# Reading a nanobody interface on a streptococcal exotoxin domain

Our starting design is a nanobody set against the strands and neighbouring loops of an exotoxin beta-grasp domain-containing protein from Streptococcus pyogenes. Nothing here comes from an assay: the structures and every effect on binding are a model's predictions.

Target: MWHIYIYGGVTNSESNKYYYSLKGNLFIKDEAQTLTLHDIAISTKTVTLQELDYKIRKFLNEKYHIYEFKGKYNFGKVEFSTKDSKSYVFNLFDVELGRTDYDHIFRKYRNNDTIKMEDFSHFDVYLDY

Starting nanobody: QVQLQESGGGLVQAGGSLRLSCAAAGRGRRLVNMGWFRQAPGKEREFVGTMIILTGTTYYADSVKGRFIISRDNAKNTVYLQMNSLKPEDTAVYYCAAKMYSRRDGPTDQYWGQGTQVTVSS

In silico complex, binder last:
């Protein structure tokens, strides 16, 4: 039985790593708070949206248990924003069980879109149950 | 529904200053960020600056850094753009834009104001 399908990806990498603090906002139901992810290793100064998405999801799962079996969260989105207000949105729970339509699963990774880390502003996470 | 209302535009001589205001109204919605864009005739709309509401963090386009300052009034749900040392190249229609959140609708795309004209004469 599948309750929530988690999809993350792997990015291109070099052997060297750069460490960043990723700042964001977390909205759970009607409450808002800030988040800072410390010492996030990113393989290059230009990161794919796939790598950002994976690292944010990993943090959310470790801290808030968003993917635990029979967990309470049933809605979630993460939005990545650049300093000039361009944004990219991913659904945290966008895979439907029992379906064979893979376009829903892979759409956010088809183009390998990237952001320069110097242009990265923040993320916003929206969770509900 | 969300409504954004800009004010404060007008005509000013080069080297002068203007302060634009953007007030957001929306029942049951939380403001996430608010920013400013501008569009000169025949050009694409360009980013000017933004503020992340929860933290107060601001970012600016290179063309306006050091001259424009975004601030907010928490009591009024209003964001300001202080424009100093204005140049003729700053002439444009200035738009405020905001992203909102509610549990019912989730996060929104940016809502846009109607715009206010800023004209900088030489």
């Amino acid at each position: 039985m599948w309750h929530i399908y988690i999809y993350g990806g792997v990015t291109n990498s070099e052997s060297n790593k750069y460490y960043y603090s990723l700042k964001g906002n977390l909205f759970i139901k009607d409450e808002a708070q800030t988040l800072t992810l410390h010492d996030i290793a990113i393989s290059t100064k230009t990161v794919t949206l796939q790598e950002l998405d994976y690292k944010i999801r990993k943090f959310l799962n470790e801290k808030y248990h968003i993917y635990e079996f029979k967990g309470k969260y049933n809605f979630g989105k993460v939005e990545f924003s650049t300093k000039d207000s361009k944004s990219y949105v991913f659904n945290l729970f966008d895979v439907e069980l029992g379906r064979t339509d893979y376009d829903h699963i892979f759409r956010k990774y088809r183009n390998n879109d990237t952001i320069k880390m110097e242009d990265f502003s923040h993320f916003d996470v929206y969770l509900d149950y | 529904q969300v409504q954004l209302q800009e004010s404060g535009g007008g005509l000013v001589q080069a080297g002068g200053s203007l302060r634009l205001s953007c007030a957001a109204a929306g029942r049951g919605r939380r403001l996430v960020n608010m920013g400013w864009f501008r569009q000169a005739p025949g050009k694409e709309r360009e980013f000017v600056g933004t503020m992340i509401i929860l933290t107060g963090t601001t970012y600016y386009a290179d063309s306006v850094k050091g001259r424009f300052i975004i601030s907010r009034d928490n009591a009024k749900n209003t964001v300001y753009l202080q424009m100093n040392s204005l140049k003729p190249e700053d002439t444009a229609v200035y738009y405020c834009a905001a992203k909102m959140y509610s549990r019912r609708d989730g996060p929104t795309d940016q809502y846009w104001g109607q715009g206010t004209q800023v004209t900088v004469s030489s």

Residues are numbered sequentially along each chain, without an antibody numbering scheme. In the binder's CDR1, R30 and V32 rest on target F27. In CDR2, I52 meets target H122, L54 nestles among target N25, A32, Q33 and T34, and Y59 lies against target K83 and S121. In CDR3, Y101 and P107 lean on target Y126, K99 forms a salt bridge with target E79, and R103 bridges to target D30 and D128, despite the like charge of target K29 nearby.

Each candidate is compared with the parent sequence, the best design so far.

## 1. I52→V, R103→Y, G106→R

What happens if we trim CDR2 and relocate an arginine within CDR3? The candidate is predicted to bind far worse. R106 gains a salt bridge to target D128, and V52 still meets target H122. But neutral Y103 merely rests on target D30, and losing the old arginine's salt bridges may outweigh the gain.

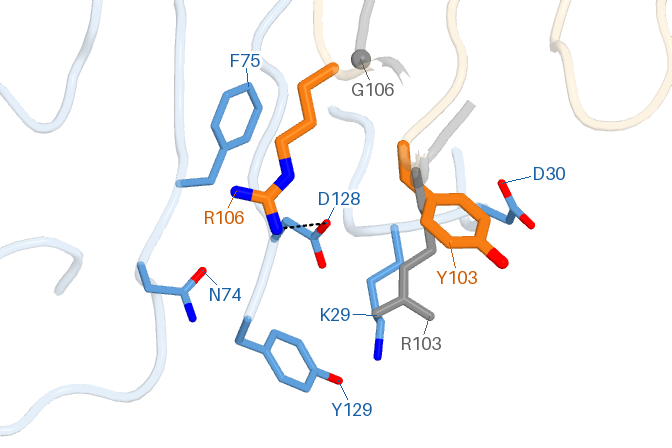
R103→Y and G106→R near target D30, F75 and D128, with old side chains gray, new ones orange and target residues blue. Only one of the repeated predictions is pictured each time, with dashes for its possible hydrogen bonds; some don't hold up in repeat predictions, and the text doesn't count them.

## 2. N33→T, I52→V, P107→E

How about one swap in each CDR? This combination is expected to enhance affinity greatly, and becomes the parent sequence. T33 and V52 meet target H122 much as their predecessors did, while E107 gives up proline's packing and only grazes target K77. The backbone of G106 now hydrogen-bonds to that lysine, and K99 settles against target E79. Removing proline may let CDR3 reseat, though no swap can be credited alone.

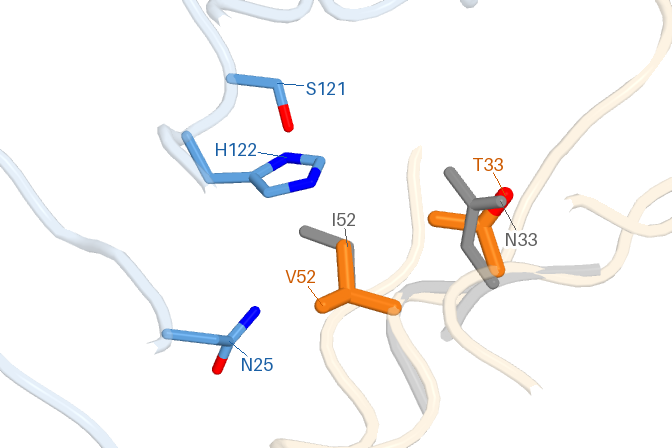
I52→V and N33→T beside target N25, S121 and H122.

## 3. K99→L, R103→L, E107→P

Can CDR3 exchange charges for nonpolar side chains? By the model, it is then much less likely to bind, and no reliable placement emerges. Leucines cannot replace the salt bridges to target E79, D30 and D128, a plausible cause.

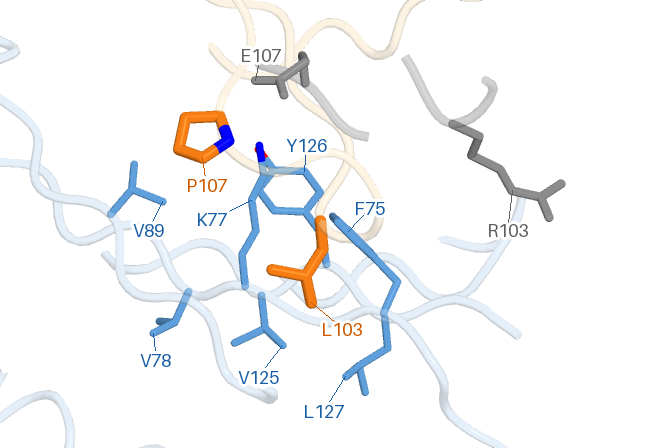
R103→L and E107→P laid onto the earlier pose, near target F75, K77 and Y126.

## 4. R30→K, Y101→M, R103→H

What follows from exchanging both arginines and a tyrosine? The swaps are expected to hurt badly. K30 touches target A32 but loses arginine's hydrogen bond to the target D30 backbone. M101 moves from target Y126 to F27, and the shorter, mostly neutral H103 finds no lasting partner.

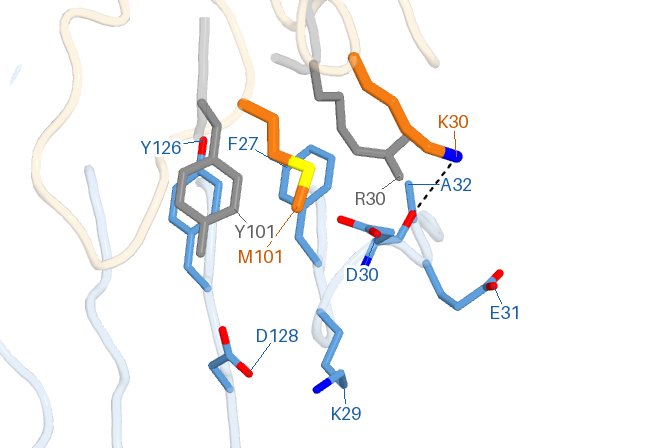
Y101→M and R30→K near target F27, D30, A32 and Y126.

## 5. L54→Y, Y59→D, Y101→W

Suppose two residues grow and one turns acidic? Predicted binding is far worse, with no dependable pose. Tyrosine may crowd leucine's niche around target A32, and aspartate lacks the ring that lay against target K83, but both are conjectures.

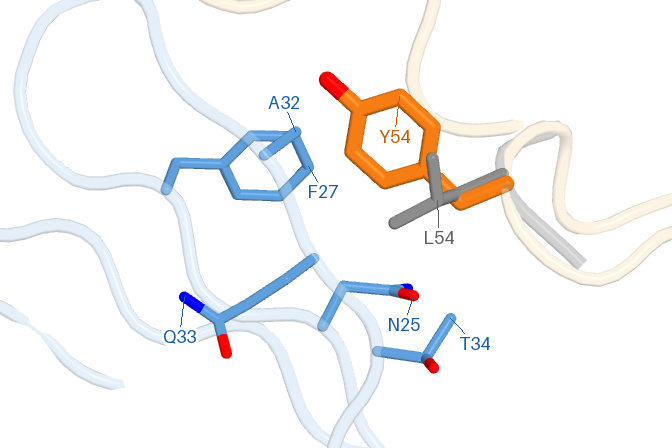
L54→Y laid onto the earlier pose, among target N25, A32, Q33 and T34.

## 6. R30→S, Y59→K, R103→T

What if two arginines shrink while CDR2 gains a lysine? A large drop in affinity is expected. The nanobody adopts a different pose, with K59 bridging to target E68, S30 brushing the region of target D94, and T103 unengaged. The arginines may have helped fix the original orientation.

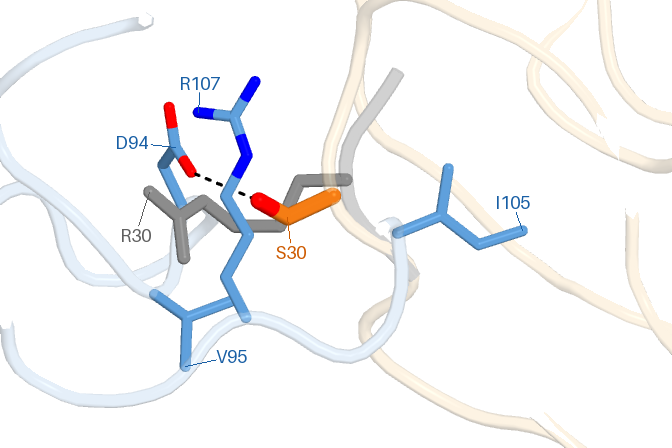
R30→S near target D94, V95, I105 and R107, with the old binder laid onto the new pose.

## 7. K99→H, R103→Y, E107→D

How does CDR3 fare with two rings and a shorter acid? It is predicted to bind much worse. H99 hydrogen-bonds to target E79, and D107 still skims target K77. Y103 lies against target K29 and D30 without salt bridges, and binder T108 loses its hydrogen bonds to target K77 and E79.

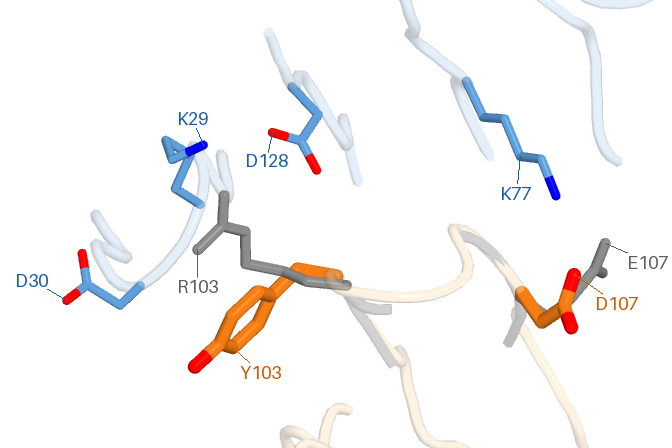
R103→Y and E107→D near target K29, D30, K77 and D128.

## 8. V32→M, T50→S, Y59→L

What about leaving CDR3 alone? This candidate is far less likely to bind, by the model, which cannot place it with confidence. T50 hardly touched the target, so suspicion falls more on the longer methionine beside target F27 or the missing ring beside target K83.

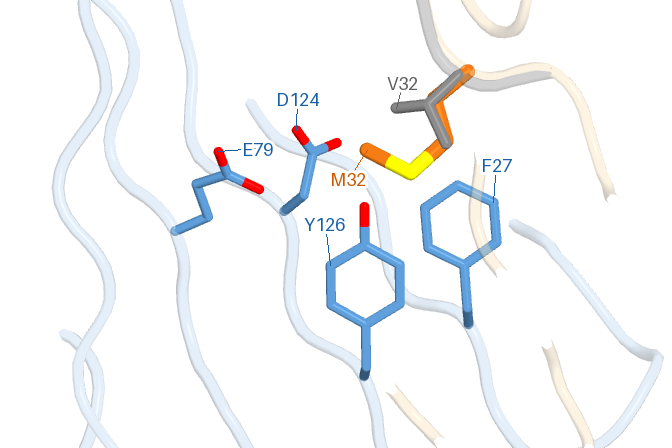
V32→M laid onto the earlier pose, near target F27, E79 and Y126.

## 9. R30→W, K99→S, Y101→P

Can tryptophan, serine and proline serve here? Together they are expected to reduce affinity sharply, and the pose is uncertain. Serine is probably too short to reach target E79, while proline restricts the backbone and removes the ring that met target Y126.

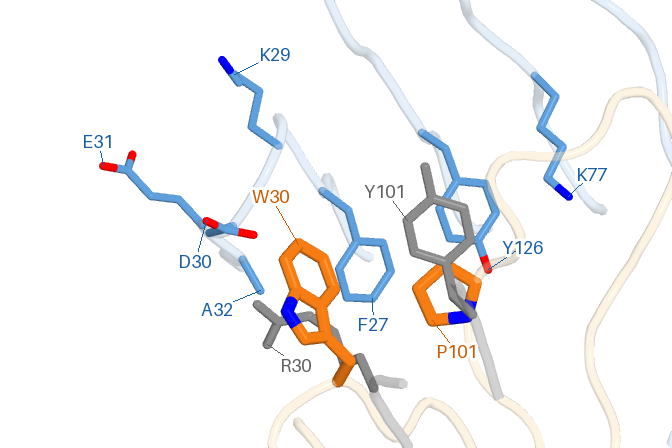
R30→W and Y101→P near target F27, D30 and Y126.

## 10. T33→Y, Y101→L, R103→S

What if CDR1 gains a tyrosine as CDR3 loses one, along with an arginine? The prediction is for much worse binding, without a settled pose. The parent's ring against target Y126 and charge beside target D30 both disappear, and either could matter.

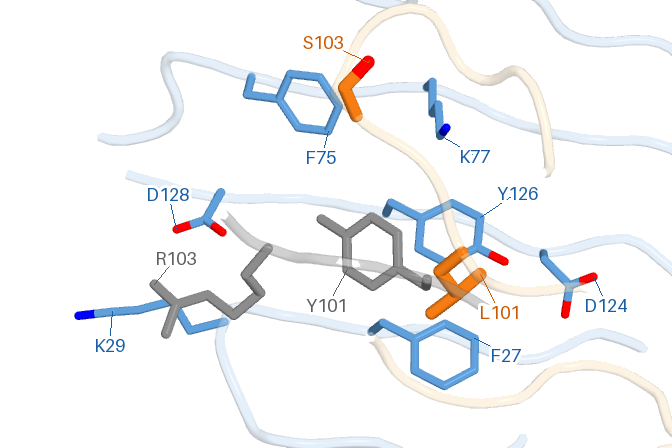
Y101→L and R103→S laid onto the earlier pose, near target F27, Y126 and D128.

## 11. L54→I, K99→L, G106→Q

How do two aliphatic swaps and a glutamine fare? They are expected to hurt greatly, and no trustworthy pose results. L99 has no polar group for target E79, and isoleucine's earlier branching may fit differently against target A32.

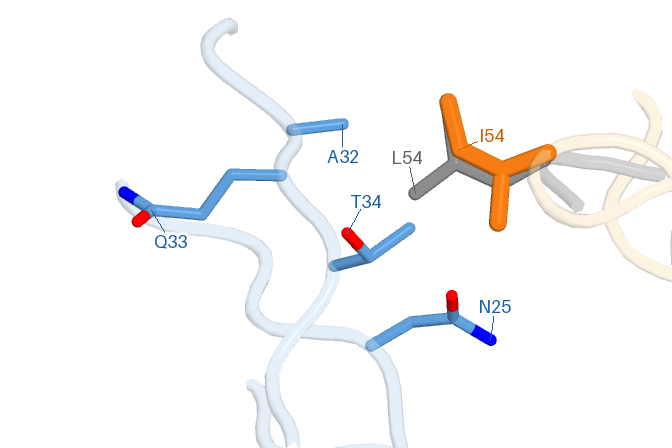
L54→I laid onto the earlier pose, beside target N25, A32, Q33 and T34.

## 12. R30→V, V52→S, R103→H

Would smaller residues across all three CDRs do? The model makes binding much less likely and leaves the placement unresolved. Both arginines that reached target D30 are gone, and serine offers target H122 less nonpolar surface.

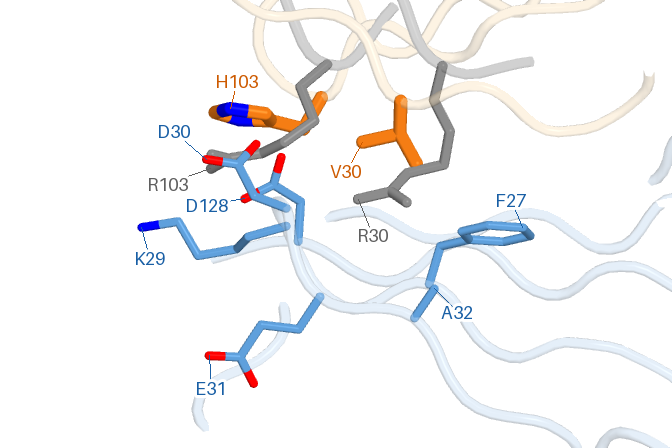
R103→H and R30→V near target F27, D30 and D128.

## 13. L54→A, G106→F, E107→V

What if CDR2 sheds bulk while CDR3 turns greasier? This is predicted to bind worse. F106 finds target F75 and D128, but V107 has no steady partner, and A54 keeps just a faint touch on target A32. The pose shifts, taking V52 from target H122 to F27, perhaps because leucine no longer wedges CDR2 in place.

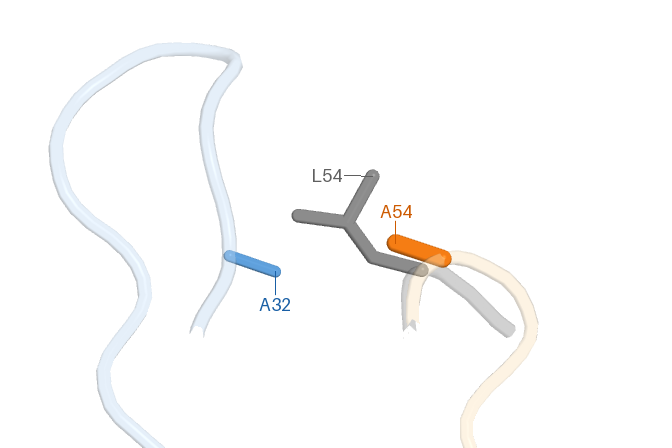
L54→A beside target A32, with the old binder laid onto the new pose.

## 14. T57→D, K99→H, G106→R

What do an acid, a histidine and an arginine bring? The candidate is predicted to bind better and becomes the parent sequence. Where threonine had no steady partner, D57 forms a salt bridge with target K23. H99 hydrogen-bonds to target E79. R106 rests on target F75, hydrogen-bonds to target N74 and bridges to target D128.

R106 and H99 also appeared in candidates 1 and 7, respectively, both alongside R103→Y. Here R103 stays, suggesting that R106 works as its partner rather than its substitute, although the new swaps' contributions cannot be separated.

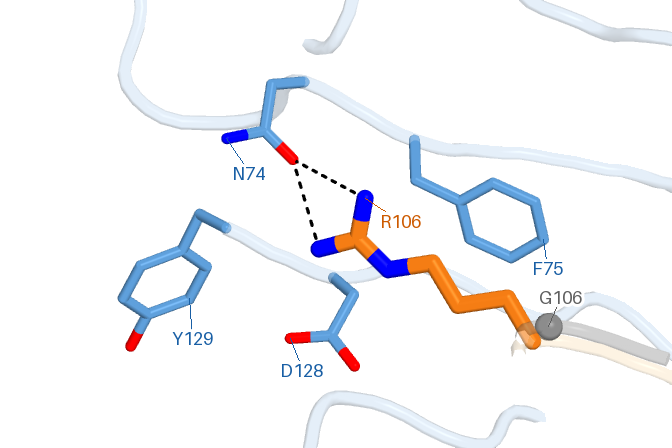
G106→R beside target N74, F75, D128 and Y129.

## 15. T50→I, D57→N, R106→Y

Can neutral residues stand in for two charges, with an isoleucine added? Affinity is expected to fall steeply, and the pose becomes unreliable. Neither asparagine nor tyrosine can keep the salt bridges to target K23 and D128. The earlier parent managed without these, however, so their loss is an incomplete explanation.

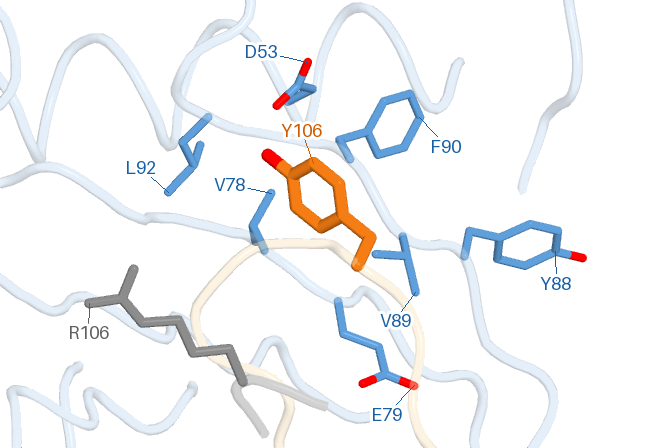
R106→Y laid onto the earlier pose, with target V78, E79, Y88 and F90 drawn.

## 16. Y59→F, Y101→R, T108→P

What if two tyrosines and a threonine give up their hydroxyls? Binding is predicted to be far worse, with no convincing placement. Proline cannot reproduce T108's hydrogen bonds to target K77 and E79, and R101 replaces the ring that met target Y126.

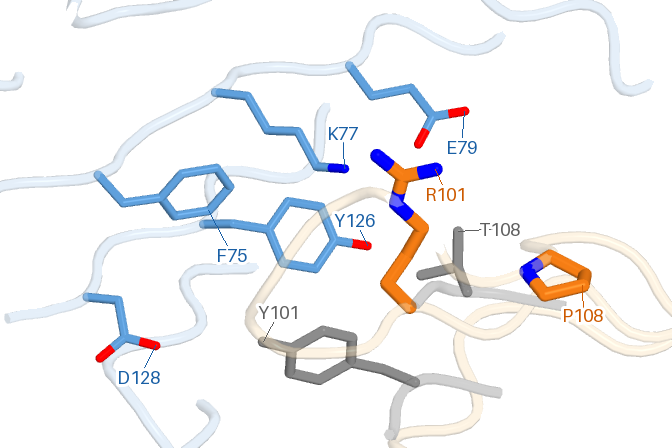
Y101→R and T108→P near target K77, E79 and Y126.

## 17. V52→Y, T55→Y, R106→W

How do three large aromatics fare? They are expected to hurt considerably. Y52 hydrogen-bonds to target N25 and D124, and Y55 to the backbone of target G24 and L35. W106 covers target F75 but loses the salt bridge to target D128, and V32 leaves target F27. Those losses may matter, but the contacts do not fully explain the result.

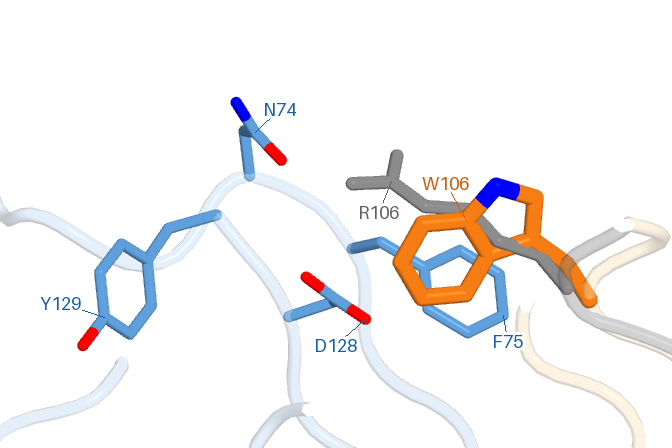
R106→W beside target N74, F75, D128 and Y129.

## What the target wants

The best design is candidate 14, predicted to bind far better than the start. It carries N33→T, I52→V, T57→D, K99→H, G106→R and P107→E.

Final nanobody: QVQLQESGGGLVQAGGSLRLSCAAAGRGRRLVTMGWFRQAPGKEREFVGTMVILTGDTYYADSVKGRFIISRDNAKNTVYLQMNSLKPEDTAVYYCAAHMYSRRDRETDQYWGQGTQVTVSS

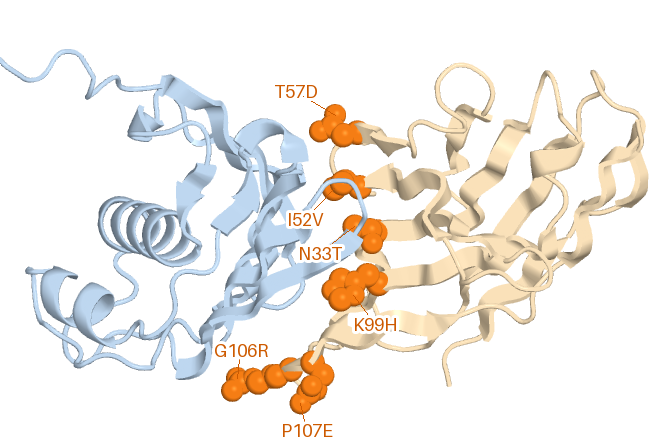
The final complex, with the target pale blue, the binder pale orange and side chains that differ from the start as orange spheres.

The predictions favor matched charges: binder arginines at 103 and 106 for target D30 and D128, and aspartate at 57 for target K23. They favor a polar partner for target E79 at 99, either histidine or lysine, and threonine at 108 to hydrogen-bond with target K77 and E79.

For packing, they favor R30 and V32 on target F27, a compact aliphatic residue at 52 on target H122, leucine at 54 around target A32, and tyrosines at 59 and 101 against target K83 and Y126.

They argue against replacing R103, stripping polarity from 99, putting proline in the tested CDR3 positions, or adding aromatic bulk just to gain contacts. Because the swaps always came in groups, these preferences are inferred from combinations.